User: How can a nanobody's loops cover exposed aromatic and aliphatic side chains while also satisfying the polar backbone of a strand? That is the problem at this site on a GNAT family protein from Leuconostoc suionicum.

The target is: MGYWIQSKFKNRGIMTKSVRKVCEYAFENSGLNKLSLFADVENIGSNAVARHARFSYLATHQDYYVHRGQFRDMNEYYLLKRDF

The starting nanobody is: QVQLQESGGGLVQAGGSLRLSCAASGRGSVLIGMGWFRQAPGKEREFVAAVLIPFGETYYADSVKGRFTISRDNAKNTVFLQMNSLKPEDTAVYYCAGTNILGDAGSPELYQYWGKGTQVTVSS

A model of the two together, with the target as the first chain:
């Protein structure tokens, strides 16, 4: 599969800008005060995009889900509207 | 509460087409991501397609690329799945899903809202 924007963008800079634009849409149109971003702990690119898009690390969820018979850990990040 | 309602399922012969619709309604129903998953009897739920609402970017499972197209209307709270060149292995219950969580479009755990599903049966 692909990360939400991964297949359309070739590098982390483009993905970071696209994530920032999604945040803008969500804060302006969805009535949200906070956005969450989850990335598999082993997905180096997705975790780097979260940090570069200025999300804050919140927690690591151990054994968050099962994929292909194996438990996977997930990093949770957040971004508050007031910090956007 | 966000509610998702699928329609358009049914019985079709191999090689045929169906168009599924999913309407989102309720408080907070302006979503950033919507997509389709499916589950055949005895199998795990699998990703089919998703759209990133703000920009219209689409994502597809390899098994449906070139045959299925996800789209949305200009009113923004309805997505469609056009299913062409249907095969018996496409037989499943199809679920609409939606989310305001960023992450892997193919990960069902990141979708916050789910429809009840609509049956698609492709006969040979």
């Amino acid at each position: 599969m692909g990360y939400w924007i991964q297949s359309k963008f070739k590098n982390r800079g483009i993905m970071t800008k696209s994530v920032r634009k999604v945040c803008e849409y969500a804060f302006e149109n969805s009535g949200l005060n906070k956005l969450s971003l989850f990335a598999d702990v082993e997905n180096i690119g997705s975790n780097a995009v979260a940090r570069h898009a200025r999300f804050s690390y919140l927690a690591t969820h151990q054994d968050y889900y099962v994929h292909r018979g194996q438990f996977r850990d997930m990093n949770e990040y957040y971004l508050l509207k007031r910090d956007f | 509460q966000v509610q998702l309602q699928e329609s358009g399922g049914g019985l079709v012969q191999a090689g045929g087409s169906l168009r599924l619709s999913c309407a989102a309604s309720g408080r907070g129903s302006v979503l950033i991501g919507m997509g389709w998953f499916r589950q055949a009897p005895g199998k795990e739920r699998e990703f089919v397609a998703a759209v990133l609402i703000p920009f219209g970017e689409t994502y597809y499972a390899d098994s449906v690329k070139g045959r299925f197209t996800i789209s949305r209307d200009n009113a923004k709270n309805t997505v469609f799945l056009q299913m062409n060149s249907l095969k018996p292995e496409d037989t499943a219950v199809y679920y609409c899903a939606g989310t305001n969580i960023l992450g892997d479009a193919g990960s069902p755990e990141l979708y916050q809202y789910w429809g009840k599903g609509t049956q698609v049966t492709v006969s040979s």

Reply: Burying oily surface pays only if shapes fit and buried polar groups find partners. Every structure and outcome here is a prediction, with no laboratory measurement behind it. Numbering runs sequentially along each chain, without an antibody scheme. Changes are always in the binder, and each trial is compared with the parent, the best design so far.

User: What does L102Y+D104F+L110Y do in CDR3?

Reply: It brings a large predicted loss, with no reliable pose. In the parent, binder L102 pairs its backbone with target S36 and F38 and rests against L37 and F55, while binder L110 touches target F38. Three new rings may crowd the loop.

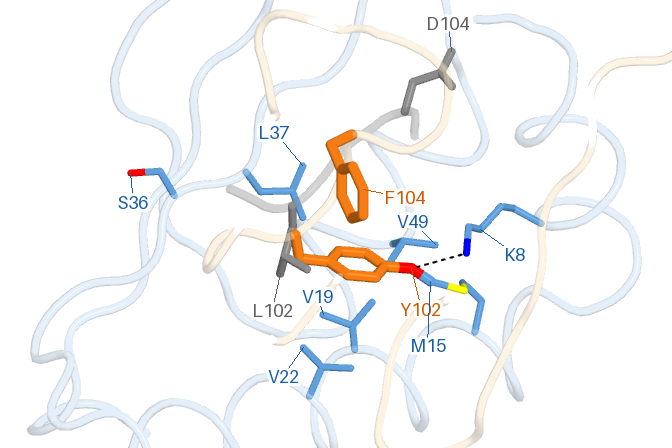
L102Y and D104F near target V22, S36 and L37, with old side chains gray, new ones orange and target residues blue. Throughout, dashed lines are the polar contacts of just the one model drawn; a bond that most other predictions lack is treated as absent in the text.

User: And L102A+G103K+A105P, in the same loop?

Reply: Computed binding drops sharply, and again the pose is uncertain. Binder G103 and A105 originally make backbone hydrogen bonds to target W4 and G2. Lysine adds bulk, proline restricts the backbone and alanine shrinks the side chain at 102, so any could contribute.

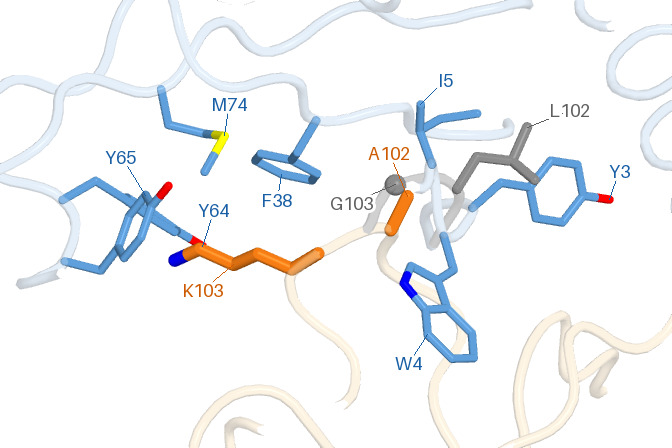
L102A and G103K near target Y3, W4 and F38.

User: What about N100H+L102I+E109Q, also in CDR3?

Reply: This is a better predicted binder and becomes the parent. Binder I102 keeps the strand pairing and target L37, trading target F55 for V22. Isoleucine's branching may suit an extended backbone. Binder H100 still meets target L32, and Q109 still meets target Y64 and Y65, so the credit cannot be divided.

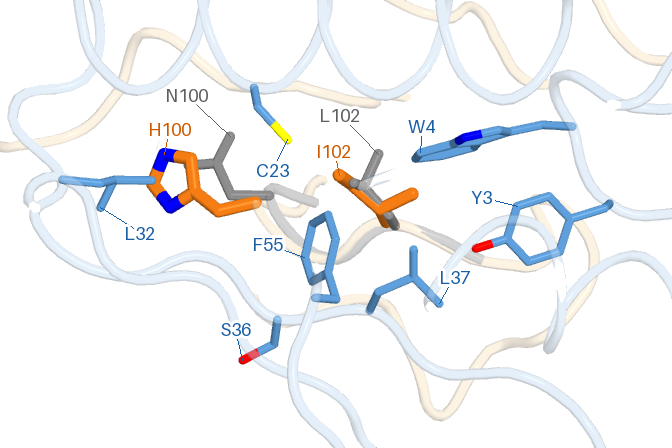
L102I and N100H near target L32, S36 and L37.

User: How does L52I+P54V fare in CDR2?

Reply: It is predicted to be harmless, without gain, so the parent stays. Binder position 52 loses target W4 and only grazes V22. Valine at 54 covers target V22 and Y25, as proline does.

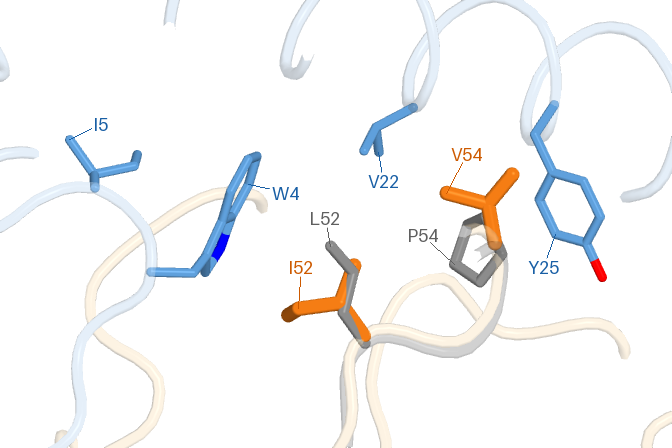
P54V and L52I near target W4, V22 and Y25.

User: What happens with L52F+F55Y+I101E?

Reply: The set is computed to be strongly unfavorable, leaving no dependable pose. In the parent, CDR2's L52 and F55 share target V22, and CDR3's I101 lies against target S36 and F38. Putting a charge beside that phenyl ring could be costly, though the enlarged CDR2 side chains may matter too.

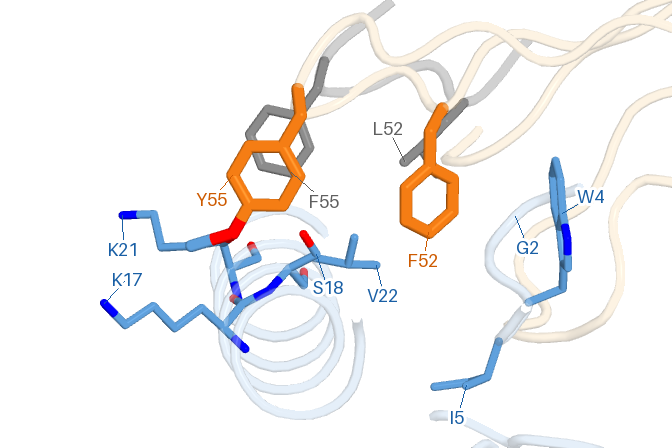
F55Y and L52F near target W4, K21 and V22.

User: And I102L+A105N+L110P in CDR3?

Reply: The result is a poorer predicted binder. Positions 102 and 110 keep their partners, but binder 105 moves from target W4 to S7, and binder Q109 loses target Y64. Binder D104 gains a backbone bond to target F38, suggesting the loop rearranges without benefit.

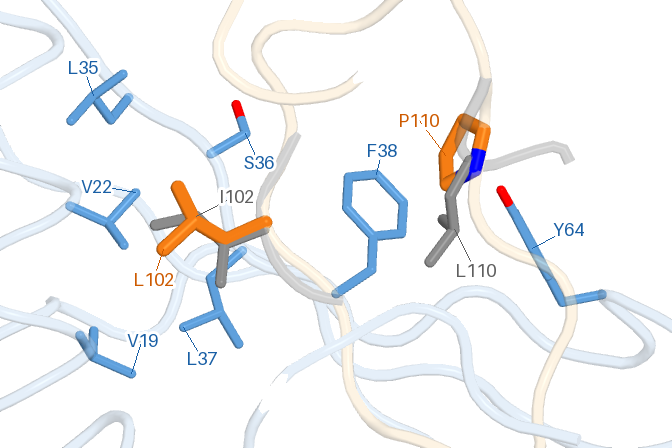
I102L and L110P near target V22, L37 and F38.

User: What does P54V+S107I give?

Reply: Computed binding goes up, making this the new parent. CDR3's S107 has no lasting contact, whereas isoleucine reaches target Y65 and M74, and binder L110 now touches M74 too. Position 54 keeps its partners, and P54V brought no gain alongside L52I, so the added nonpolar cover at 107 is the likelier cause.

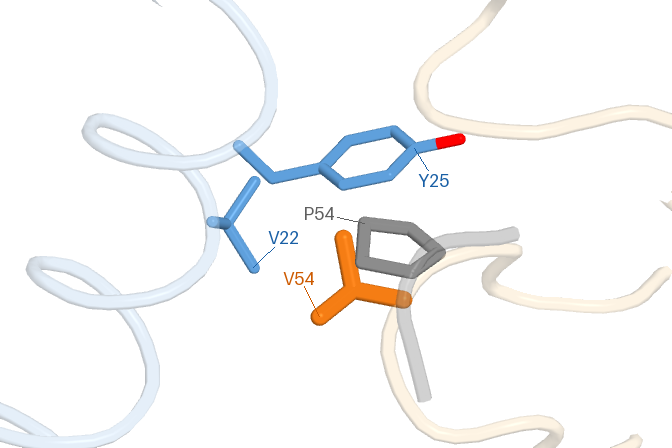
P54V near target V22 and Y25.

User: How about Y59H+G103M+L110N?

Reply: That is a large predicted loss. Binder N110 hydrogen-bonds to target Y64 but gives up leucine's contacts with F38 and M74, plausibly a poor exchange. In CDR2, H59 keeps target W4 and bonds to the backbone of Y3. Like glycine, binder M103 hardly engages the target.

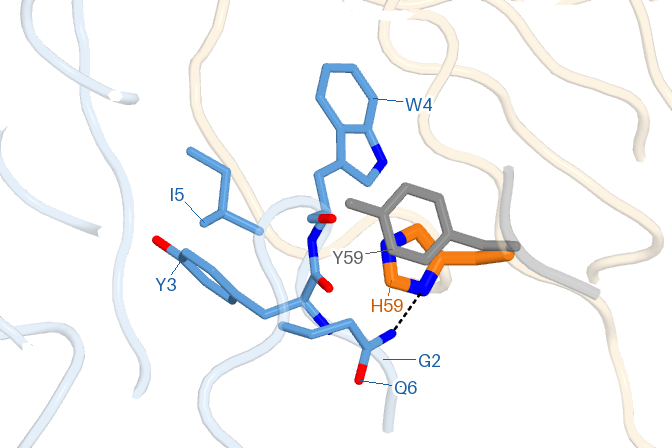
Y59H near target G2, Y3 and W4.

User: What of L31F+G103S?

Reply: It is predicted to be harmful. Either residue at CDR1 position 31 only brushes target Y25. Binder S103 adds hydrogen bonds to target W4 and F38, but binder L110 loses target M74. The serine may shift the loop at the expense of packing.

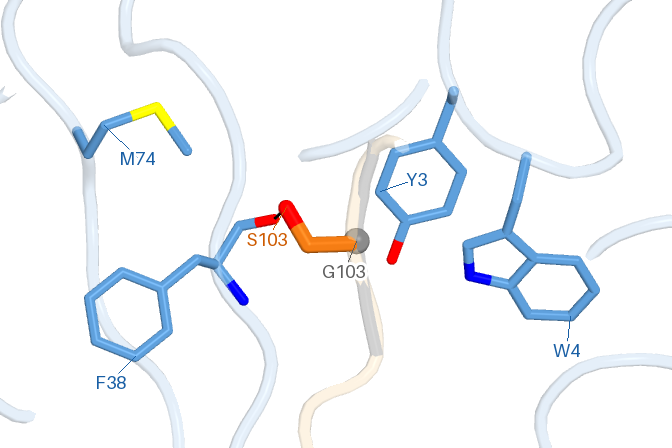
G103S near target Y3, W4 and F38.

User: And V30L+L52Y+E57N, across CDR1 and CDR2?

Reply: Computed binding holds about level, and the parent stays. Binder L30 keeps target N29 and S30 but loses Y25, while binder Y52 swaps target V22 for W4. E57N removes a salt bridge to target K8, which seems dispensable in this combination.

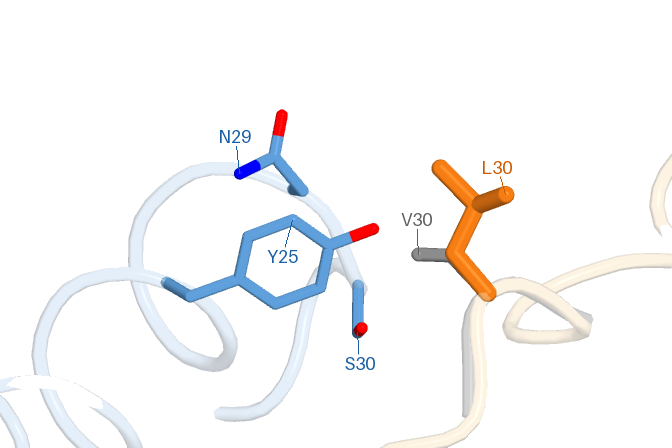
V30L near target Y25, N29 and S30.

User: What does I101V+G103S+A105H do in CDR3?

Reply: Computed binding goes down. Binder V101 retains target S36 and F38, S103 bonds to the backbone of target F38, and H105 reaches target Y65 and M74, where alanine merely skims Y3. Binder Q109 loses its backbone bond to target Y64, but the contacts don't clearly explain the decline.

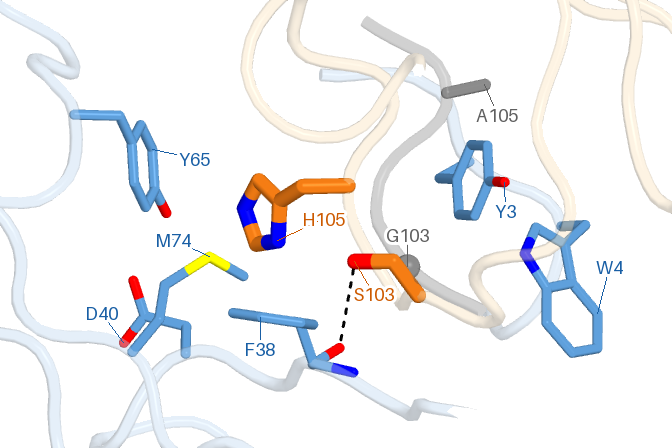
A105H and G103S near target F38, Y65 and M74, with the old binder laid onto the new pose.

User: How does I53F+I102L+I107P turn out?

Reply: It is a much poorer predicted binder. CDR2 position 53 loses target Y25, binder 102 loses target W4 despite keeping its strand pairing, and binder 107 and 110 both lose target M74. Thinner packing in several places probably adds up.

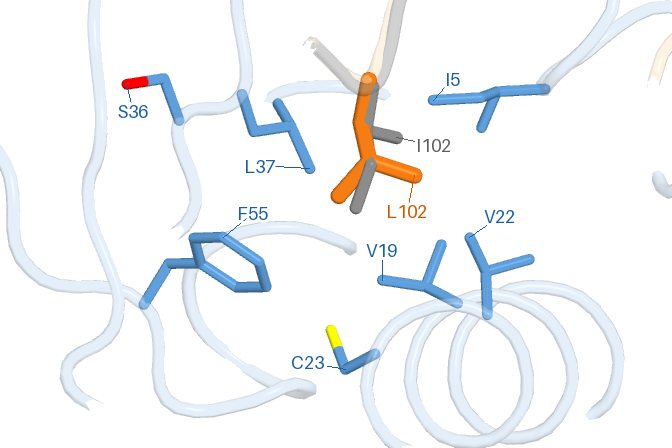
I102L near target V22, S36 and L37.

User: What about Q109N+L110A in CDR3?

Reply: Shortening both is predicted to be very harmful. Binder N109 gains a hydrogen bond to target Y64 but loses Y65. Binder A110 makes none of leucine's contacts with target F38, Y64 and M74. Polar bonding apparently cannot replace that cover.

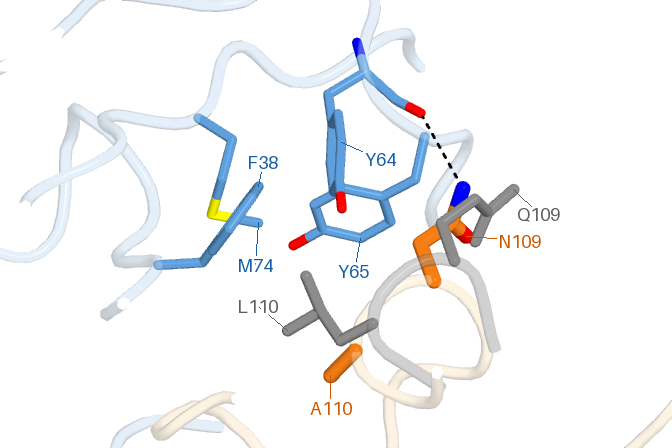
Q109N and L110A near target F38, Y64, Y65 and M74.

User: And I53P+A105P?

Reply: This pair is computed to be neutral and is not carried forward. Binder 53 loosens its contact with target Y25, while binder 105 settles against target Y3. The effects may cancel, or both may be small.

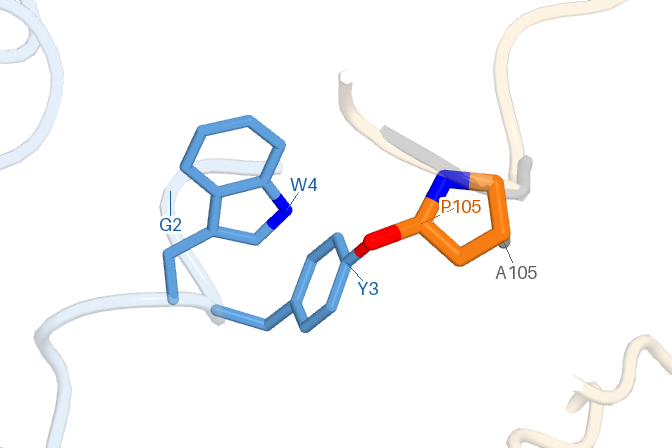
A105P near target G2, Y3 and W4.

User: What comes of I32V+I107T?

Reply: It gives a predicted loss. CDR1 position 32 keeps target V22 but no longer reaches A26. The smaller, more polar T107 keeps target Y65, but it and binder L110 lose target M74. Either retreat could be responsible.

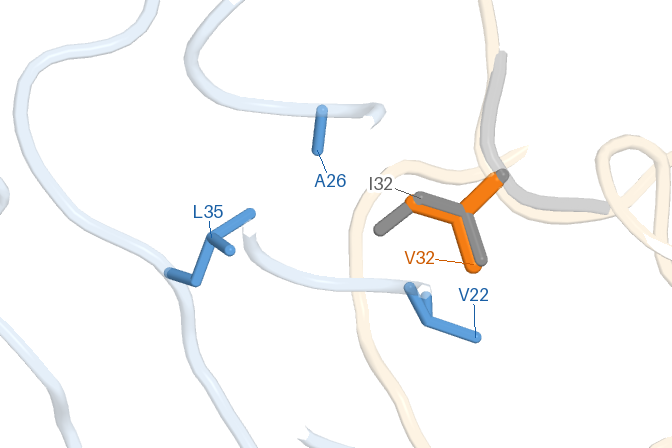
I32V near target V22, A26 and L35.

User: How does L31F+F55L compare?

Reply: It is predicted to be harmless, and the parent stays. Binder 31 remains marginal, and leucine at CDR2 position 55 covers target S18, K21 and V22 as phenylalanine does. L31F's apparent tolerance here points to G103S as the likelier culprit in their earlier pairing.

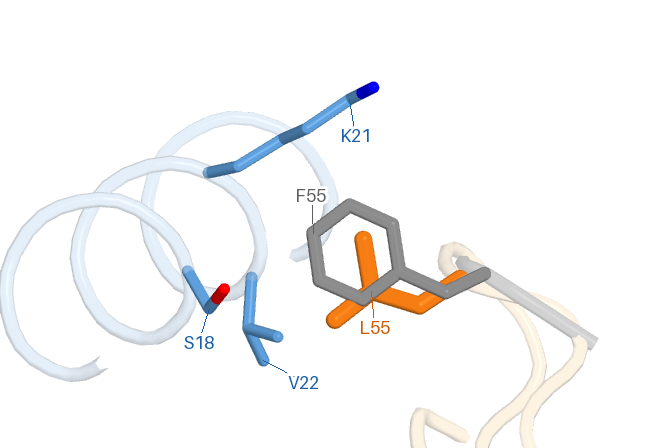
F55L near target S18, K21 and V22.

User: Which design is best overall, and what does this target want?

Reply: The best carries P54V+N100H+L102I+S107I+E109Q. It is a far better predicted binder than the start, with a confidently modelled interface.

Its sequence is: QVQLQESGGGLVQAGGSLRLSCAASGRGSVLIGMGWFRQAPGKEREFVAAVLIVFGETYYADSVKGRFTISRDNAKNTVFLQMNSLKPEDTAVYYCAGTHIIGDAGIPQLYQYWGKGTQVTVSS

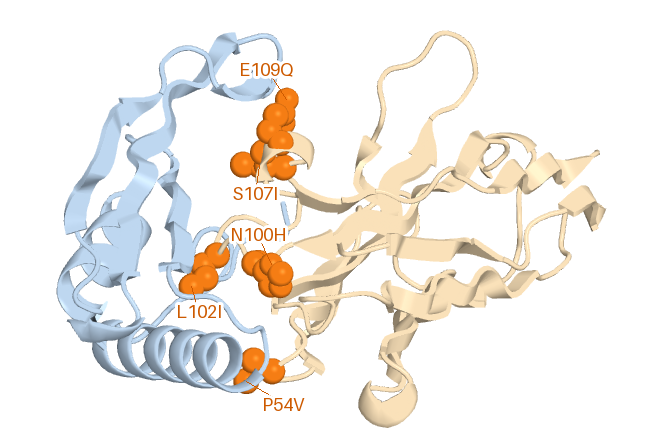
The whole final complex, target pale blue and binder pale orange, with side chains that differ from the start as orange spheres.

The predictions favor a CDR3 that pairs with the target strand at S36 and F38, with isoleucine at binder 101 and 102. They also favor sizeable aliphatic side chains, binder I107 and L110, over target F38, Y64, Y65 and M74, with binder Q109 alongside. Against the target helix bearing V22, Y25 and A26, they favor nonpolar cover from binder 32, 54 and 55, though 55 need not be aromatic. Binder 31, 52 and 57 look more forgiving.

Since changes come in groups, the cautions are inferences: keep glycine at binder 103, and avoid charge at 101, rings at 102, and small or polar residues at 107 and 110. Above all, the predictions disfavor giving up nonpolar packing, especially around target M74, for extra hydrogen bonds.